# Carboxypeptidase regulatory-like domain-containing protein: a minibinder, change by change

Our target is the carboxypeptidase regulatory-like domain-containing protein from Pirellulaceae, possibly a single domain of it.

Target sequence: MALPIIAATGCFGGGSGGPELAKVTGVVTVNGKPVESIQVLFEPQSEARASRGKTDSDGKFEVYYNLNQPGAVLGEHHVQFELKGEGSDQKLIPAKYAFGAKGIIAEVTQEGPNEFQFDLTGK

Starting binder, our first reference: SIEYYNFPGFPELQRFFDSLSPEEREVMVEIVKEANERGLYVDSPEDEKEMVEEARALIKERIKERRQ

Backbone model:
Amino acid sequence: MALPIIAATGCFGGGSGGPELAKVTGVVTVNGKPVESIQVLFEPQSEARASRGKTDSDGKFEVYYNLNQPGAVLGEHHVQFELKGEGSDQKLIPAKYAFGAKGIIAEVTQEGPNEFQFDLTGK
Amino acid sequence: SIEYYNFPGFPELQRFFDSLSPEEREVMVEIVKEANERGLYVDSPEDEKEMVEEARALIKERIKERRQ
Repeated sequence: MALPIIAATGCFGGGSGGPELAKVTGVVTVNGKPVESIQVLFEPQSEARASRGKTDSDGKFEVYYNLNQPGAVLGEHHVQFELKGEGSDQKLIPAKYAFGAKGIIAEVTQEGPNEFQFDLTGK
Repeated sequence: SIEYYNFPGFPELQRFFDSLSPEEREVMVEIVKEANERGLYVDSPEDEKEMVEEARALIKERIKERRQ
């Protein structure tokens, strides 16, 4: 997680207006099955910092901009997935959704609800 | 209490942790566990520096809360 160094406090480092954030949650399935411990990356189309989350045992996630700020910047994101943890089988994530790929387009809006269902399919 | 915790490959985090009091180290381990559960992994030196600064603020606040 790359955050700039700021003289006062790290979690309050933006000037008068850090980026506007909206709460983002969702569920991930892979070929119809929920998968735990998927890292979900919301990579914005702007220069803003990406937000990250991790799926639980039901495949549910919430994203965080940093340690203390839940949510993601507004706008279009390329959502990408990586399976992490001991015993993880990266082959479970089809390459077109992996970090570095195009992923899935999702729009984060101020109005919400930013609740996404990501059904990953393929080999 | 937690006297020692390893951050292999992350010397800034290690130096920061080693500088903490025993009480502060307990709080830092809580913060690390929360980060892991949220998928907030440290992948670069820039991430390391940011985590240190954010953790410093959180530790201060949580210690203050514990003493009240």

The structures here, and every gain, loss or draw in binding, are computed estimates, not measurements.

## L40I, Y41F, E50L

This variant makes three changes. Leu40 and Tyr41 sit in the binder's loop between helix 2 and helix 3, and Glu50 sits on helix 3. In the reference, Leu40 rests against target Tyr64 and Leu67, Tyr41 lies on target Gln39 and Lys84, and Glu50 forms a salt bridge with target Arg49.

If L40I, Y41F and E50L are introduced into the binder, binding to the target is predicted to improve clearly. Ile40 keeps both of its predecessor's partners. Phe41 still meets Gln39, but trades Lys84 for Arg52 and Phe99. Leu50 has only a marginal contact with Arg49, so that salt bridge is gone. A likely reason for the gain is the greasier ring at 41 meeting Phe99, though the three changes are not separated. All three carry forward into the new reference.

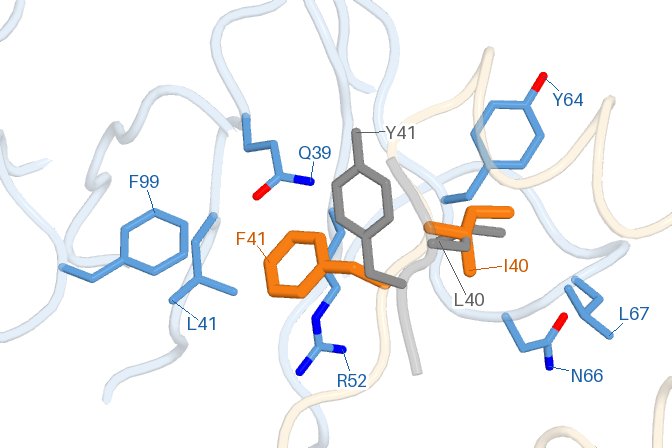
Close-up of L40I and Y41F, with the old side chains gray, the new ones orange, and target residues Gln39, Leu41, Arg52, Tyr64, Asn66, Leu67 and Phe99 blue. The close-ups each come from a single predicted structure, whose polar contacts are dashed; the text counts only contacts that most of the models share.

## A35G, I40D, D43E

Ala35, on helix 2, grazes target Leu67. Ile40 lies against target Tyr64 and Leu67. Asp43, further along the loop, has no steady partner on the target.

Think of A35G, I40D and D43E together as a large predicted downgrade to binding. The model finds no placement of this binder it can trust, so there are no new contacts to read. My inference is that I40D hurts by putting a charge where a greasy side chain met Leu67. The reference stays as it was.

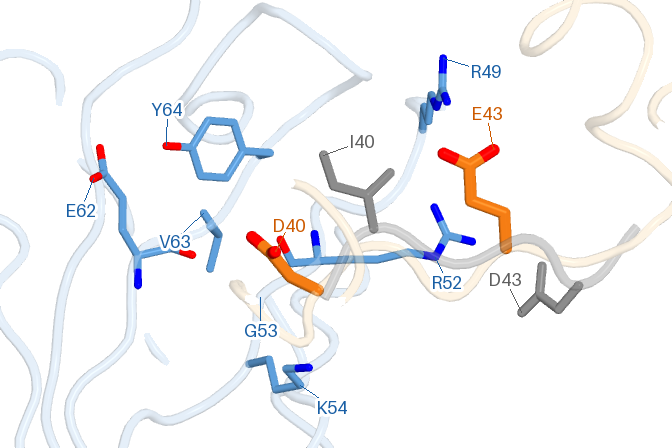
Close-up of I40D and D43E, the variant laid onto the earlier design's pose, with target residues Arg49, Arg52, Gly53, Lys54, Glu62, Val63 and Tyr64.

## E37K, L50V, E54F

Glu37, on helix 2, lightly touches target Lys54. Leu50, on helix 3, lightly touches target Arg49. Glu54, one turn along from it, does more: it pairs with Arg49 in a salt bridge and lies against target Asn66 and Leu67.

E37K, L50V and E54F, when placed in the reference, are predicted to shift binding strongly and unfavorably. Again the binder has no reliable position on the target. Phe54 has no charge to offer Arg49, which may be part of the trouble, but the trio is not pulled apart. We keep the reference.

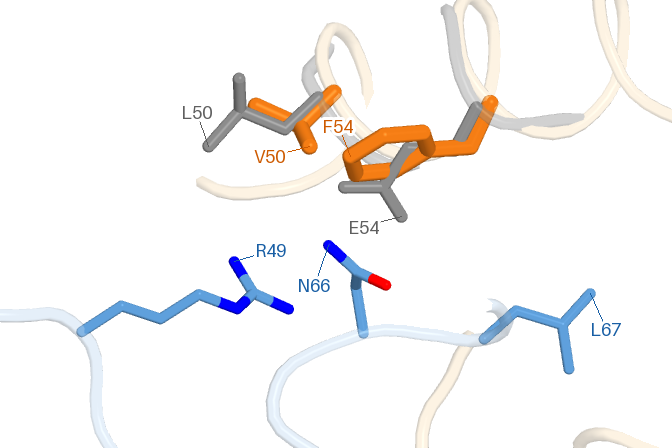
Close-up of L50V and E54F, with target residues Arg49, Asn66 and Leu67.

## R38E, I40S, L58Y

Arg38 closes helix 2. It lies on target Tyr64, and its side chain hydrogen-bonds to the backbone of target Leu67. Ile40 covers Tyr64 and Leu67, and Leu58, far along helix 3, rests on target Asn68.

Predicted interface for R38E, I40S and L58Y against the target: likely far worse than that of the reference. No dependable complex emerges. Ser40 is smaller and more polar than isoleucine, so it probably gives up greasy contact, but R38E and L58Y may matter as much. None of the three is kept.

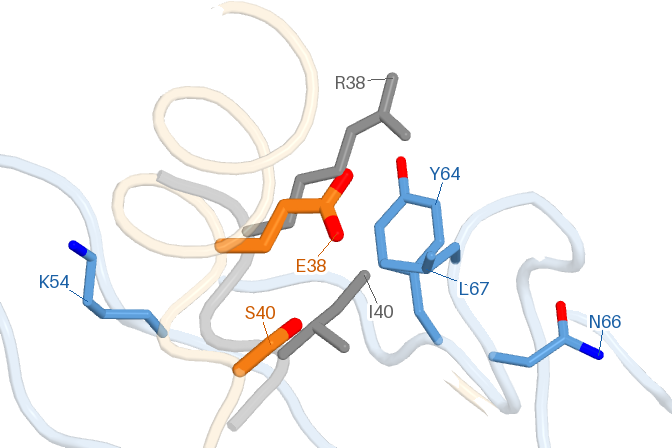
Close-up of R38E and I40S, the variant laid onto the earlier design's pose, with target residues Lys54, Tyr64, Asn66 and Leu67.

## R38A, F41Y, A55L

Here Arg38 is changed again, with the same partners, Tyr64 and the Leu67 backbone. Phe41 lies on target Gln39, Arg52 and Phe99. Ala55, on helix 3, just reaches target Leu67.

R38A, F41Y and A55L vs. the reference, on predicted binding: a large advantage to the reference. The modelled binder has no settled seat, and new contacts cannot be assigned. Alanine is far shorter than arginine and cannot make its side-chain hydrogen bond, so R38A is a plausible contributor. F41Y restores the starting design's tyrosine, so that residue is not impossible here. The reference does not move.

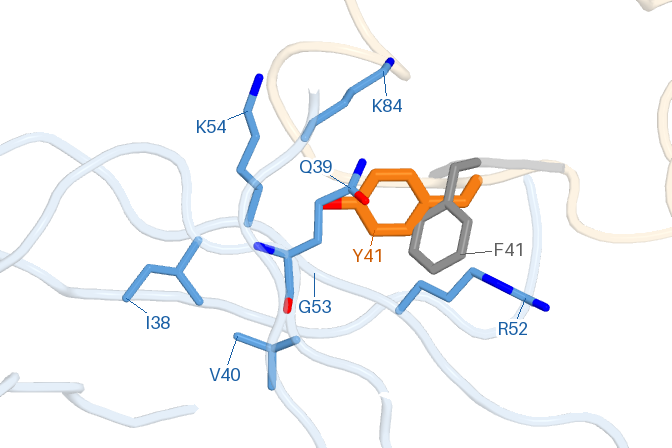
Close-up of F41Y, the variant laid onto the earlier design's pose, with target residues Ile38, Gln39, Val40, Arg52, Gly53, Lys54 and Lys84.

## R38S, I40Y, D47T

Arg38 and Ile40 hold the contacts we have met, both involving Tyr64 and Leu67. Asp47, near the start of helix 3, forms a salt bridge with target Arg52.

It is the R38S, I40Y, D47T variant whose binding to the target is assessed here, and that binding is predicted to be much weaker than that of the reference. The model cannot place it with any assurance. Threonine is uncharged, so D47T removes Arg52's ionic partner, a likely cost. How much each change contributes stays open, and all three are dropped.

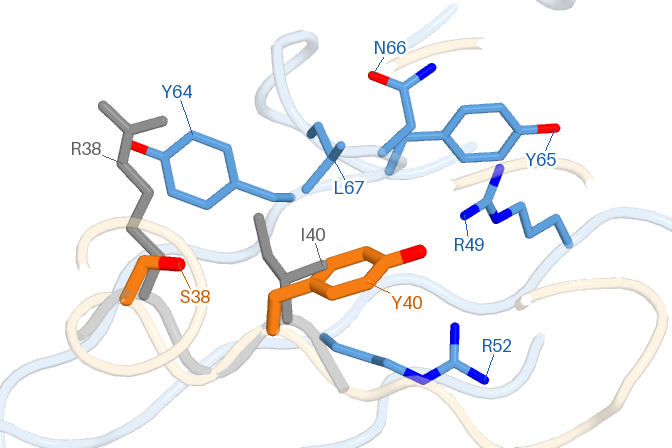
Close-up of R38S and I40Y, the variant laid onto the earlier design's pose, with target residues Arg49, Arg52, Tyr64, Tyr65, Asn66 and Leu67.

## R38E, D47M, L58F

Three familiar residues change: Arg38 on Tyr64 and the Leu67 backbone, Asp47 in its salt bridge with Arg52, and Leu58 against Asn68.

If R38E, D47M and L58F are introduced into the binder, binding to the target is predicted to weaken greatly. The complex again fails to resolve into a believable arrangement. Methionine, like threonine, cannot pair with Arg52 through charge, which fits the loss without proving its source. The reference holds.

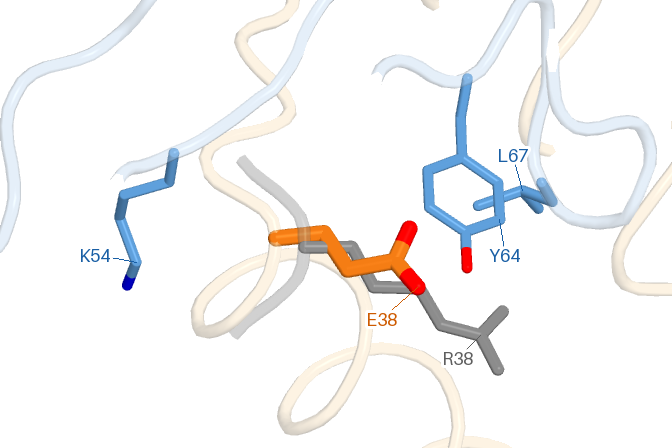
Close-up of R38E, the variant laid onto the earlier design's pose, with target residues Lys54, Tyr64 and Leu67.

## D43M

Now a single change. Asp43 is in the loop just before helix 3, and in the reference it has no steady contact with the target.

Think of D43M as a large predicted upgrade to binding. Met43 now lies on target Leu41, Ala50 and Arg52. Elsewhere, Asp47 adds a salt bridge with target Arg49 to the one it has with Arg52. The likely reason is simple: a longer, nonpolar side chain finds greasy surface at Leu41 and Ala50 that aspartate leaves unused. Because nothing else is altered, this gain belongs to D43M. The new reference carries it.

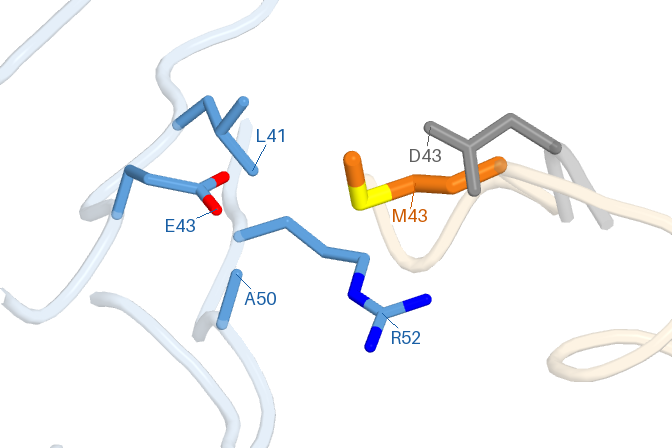
Close-up of D43M, with target residues Leu41, Glu43, Ala50 and Arg52.

## N36Q, G39E, D47S

Asn36, on helix 2, makes a backbone hydrogen bond to target Lys54. Gly39, at the start of the loop, brushes target Arg52, Gly53 and Lys54. Asp47 holds its salt bridges with Arg49 and Arg52.

N36Q, G39E and D47S, when placed in the reference, are predicted to shift binding strongly and unfavorably. No trustworthy docking comes out of the model. Serine has no charge for the two arginines, so D47S probably costs something; the parts played by N36Q and G39E are unknown. The reference is unchanged.

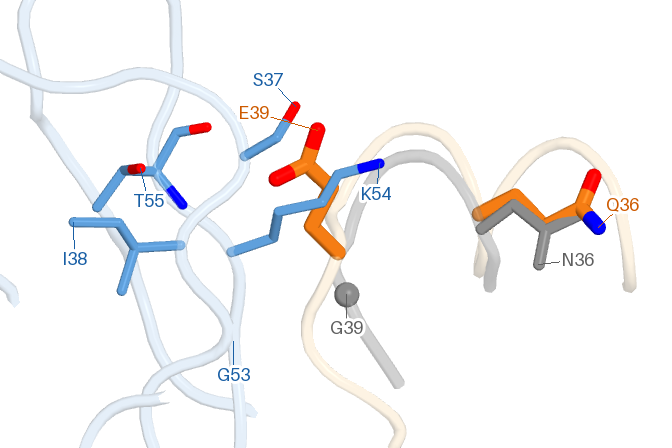
Close-up of N36Q and G39E, the variant laid onto the earlier design's pose, with target residues Ser37, Ile38, Gly53, Lys54 and Thr55.

## A35F, F41Y, M43E

Ala35 grazes Leu67. Phe41 lies on Gln39, Arg52 and Phe99, and its backbone hydrogen-bonds to Arg52. Met43 covers Leu41, Ala50 and Arg52.

Predicted interface for A35F, F41Y and M43E against the target: likely far worse than that of the reference. The binder's position cannot be pinned down. Glu43 could in principle attract Arg52, but its charge suits Leu41 and Ala50 poorly, and that is my tentative reading. The changes are not carried on.

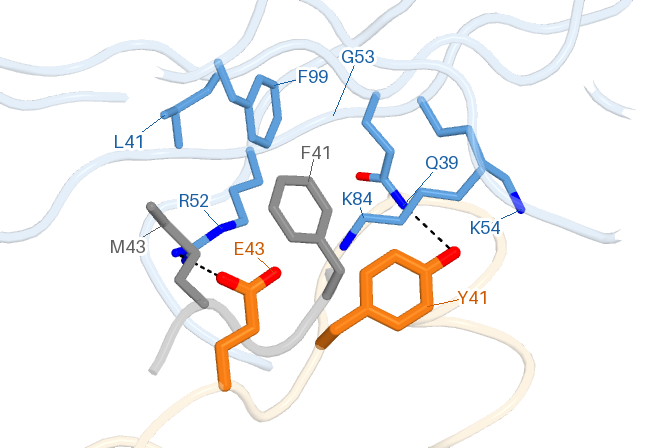
Close-up of F41Y and M43E, with target residues Gln39, Leu41, Arg52, Gly53, Lys54, Lys84 and Phe99.

## R38L, G39F, F41L

These three sit almost side by side. Arg38 meets Tyr64 and the Leu67 backbone, Gly39 brushes Arg52, Gly53 and Lys54, and Phe41 spans Gln39, Arg52 and Phe99.

R38L, G39F and F41L vs. the reference, on predicted binding: a large advantage to the reference. There is no credible pose to inspect. Leucine is nonpolar, so R38L gives up the side-chain hydrogen bond to Leu67's backbone, one probable cost among several. The reference remains.

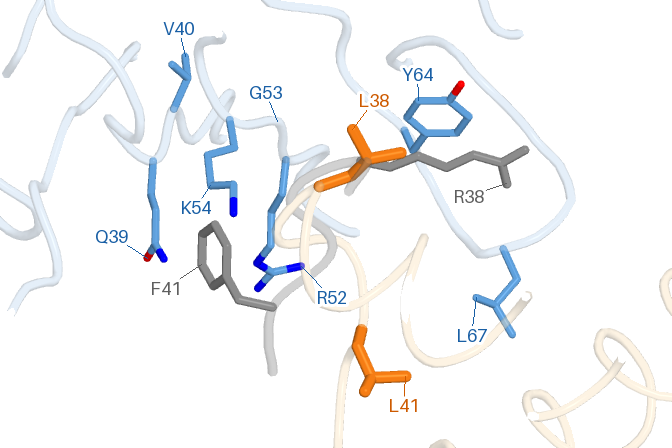
Close-up of R38L and F41L, with target residues Gln39, Val40, Arg52, Gly53, Lys54, Tyr64 and Leu67.

## R38K, M43F, K49R

Arg38 has its usual partners, Tyr64 and the Leu67 backbone. Met43 lies on Leu41, Ala50 and Arg52. Lys49, on helix 3, has no steady target contact.

It is the R38K, M43F, K49R variant whose binding to the target is assessed here, and that binding is predicted to be clearly stronger than that of the reference. Lys38 keeps Tyr64 but loses the hydrogen bond to Leu67. Phe43 keeps all three of methionine's partners, and Arg49 of the binder still touches nothing steadily. Phe41 extends onto target Val40 and Gly53, Met51 on helix 3 now meets Leu67, and Asn36 loses its bond to Lys54. Phe43 is nonpolar like methionine, which probably explains why it is tolerated; the source of the extra gain is not isolated. All three changes join the reference.

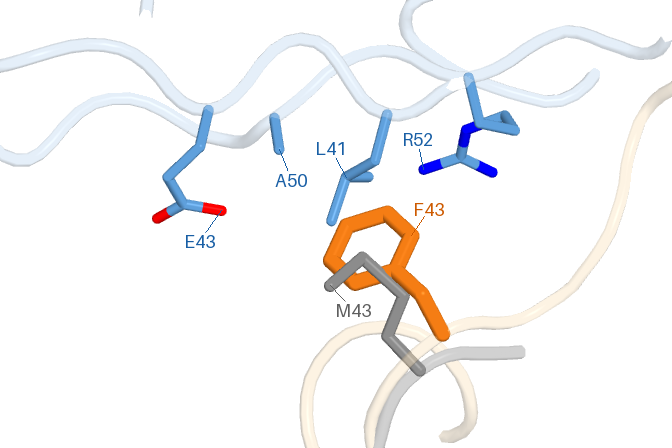
Close-up of M43F, with target residues Leu41, Glu43, Ala50 and Arg52.

## F41L, F43M, D47F

Phe41 now lies on Gln39, Val40, Arg52, Gly53 and Phe99, with its backbone bonded to Arg52. Phe43 covers Leu41, Ala50 and Arg52, and Asp47 pairs with Arg49 and Arg52.

If F41L, F43M and D47F are introduced into the binder, binding to the target is predicted to weaken greatly. The model offers no firm binding position. Met43 served well in an earlier reference, so suspicion falls more on the other two; D47F, for one, removes the charge facing two arginines. We go back to the reference.

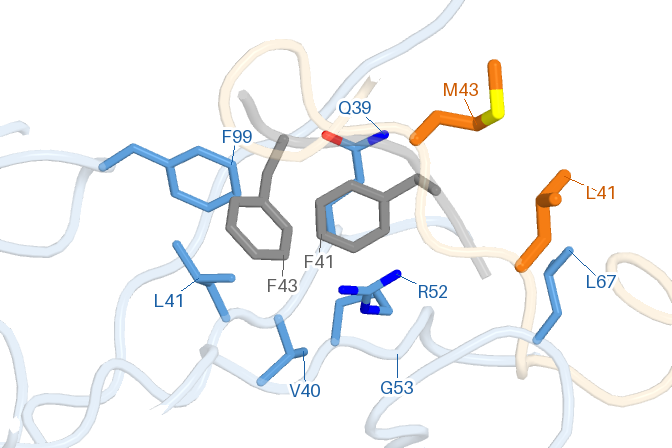
Close-up of F41L and F43M, the variant laid onto the earlier design's pose, with target residues Gln39, Val40, Leu41, Arg52, Gly53, Leu67 and Phe99.

## E12R, F41Y, F43D

Glu12, on helix 1, has no steady target contact. Phe41 and Phe43 hold the broad loop contacts just described.

Think of E12R, F41Y and F43D together as a large predicted downgrade to binding. This time there is a pose to read, and it has shifted. Tyr41 sits on Gln39 and Lys84 and hydrogen-bonds to Lys54, while Asp43 forms a salt bridge with Lys84. Arg12 still touches nothing steadily. Hydrogen bonds appear from Asn36, Lys38 and Gly39, but Ile40 loses Tyr64 and Asp47 loses Arg49. Asp43 is small and charged, so it probably cannot replace phenylalanine's greasy contact. New polar contacts do not rescue the prediction, and the reference stays.

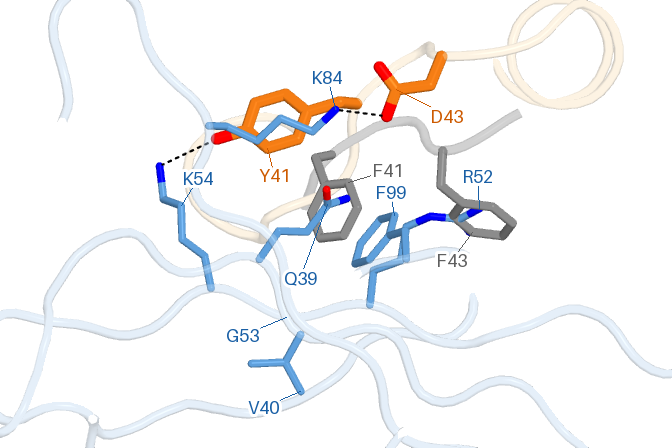
Close-up of F41Y and F43D, with target residues Gln39, Val40, Arg52, Gly53, Lys54, Lys84 and Phe99.

## F41H, A55S, L58M

Phe41 has its wide set of partners from Gln39 to Phe99. Ala55 grazes Leu67, and Leu58 rests on Leu67 and Asn68.

F41H, A55S and L58M, when placed in the reference, are predicted to shift binding strongly and unfavorably. The binder's seat is lost in the modelling. Histidine is aromatic but more polar than phenylalanine, perhaps a poorer match for Val40 and Phe99. A55S and L58M look mild, and the contacts do not say whether they matter. Nothing is carried forward.

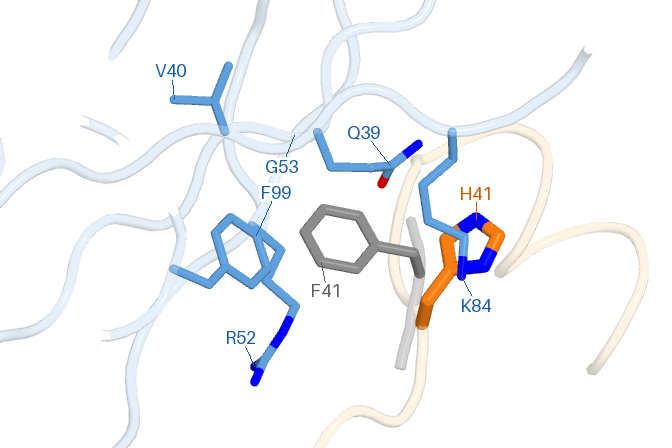
Close-up of F41H, with target residues Gln39, Val40, Arg52, Gly53, Lys84 and Phe99.

## D47W

One change again. Asp47 forms salt bridges with target Arg49 and Arg52.

Predicted interface for D47W against the target: likely far worse than that of the reference. The binder adopts a different pose, in which Trp47 lies on target Ile5 and Leu67. Tryptophan is large and uncharged, so it cannot replace the ionic pairing, and that is the likely reason. With no companion changes, the loss belongs to D47W. The reference stands.

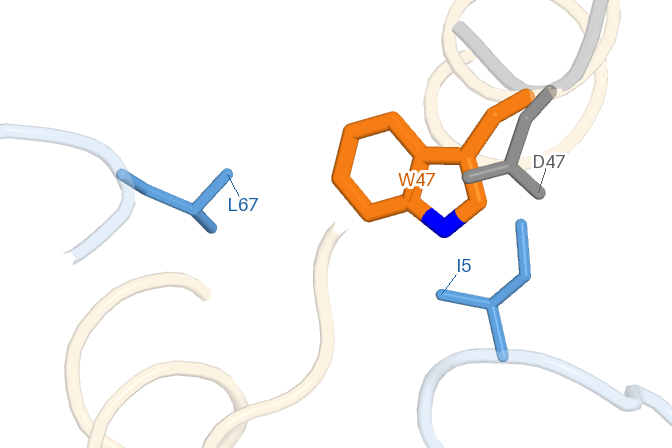
Close-up of D47W, the old binder laid onto the new pose, with target residues Ile5 and Leu67.

## The design we end with

The overall best is the R38K, M43F, K49R variant, which also carries L40I, Y41F and E50L. It is predicted to bind far better than the starting design.

Final binder sequence: SIEYYNFPGFPELQRFFDSLSPEEREVMVEIVKEANEKGIFVFSPEDERLMVEEARALIKERIKERRQ

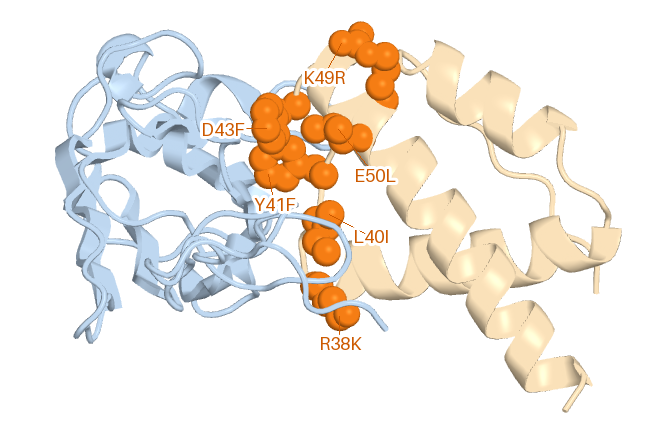
The whole final complex, target pale blue and binder pale orange, with the side chains that differ from the start shown as orange spheres.

## What this target wants from a binder

The predictions favor a greasy loop flanked by well-placed charge. Position 43 is the clearest lesson: a sizeable nonpolar side chain, methionine or phenylalanine, suits Leu41 and Ala50, and D43M shows it alone. Acids there appear only in weaker designs.

Position 47 wants aspartate, facing Arg49 and Arg52. D47W fails by itself, and every other replacement sits in a group that fails.

The rest is less certain, because the changes came in groups. Position 41 favors phenylalanine; tyrosine works in the starting design, but groups bringing in tyrosine, leucine or histidine all do worse. Position 40 favors leucine or isoleucine against Tyr64 and Leu67, over aspartate, serine or tyrosine. Position 38 favors a long, positively charged side chain, arginine or lysine, on Tyr64. On helix 3, keeping Glu54 near Arg49 and Leu58 near Leu67 and Asn68 looks prudent.

So avoid placing charge against the Leu41 and Ala50 patch, and avoid removing it opposite the arginines.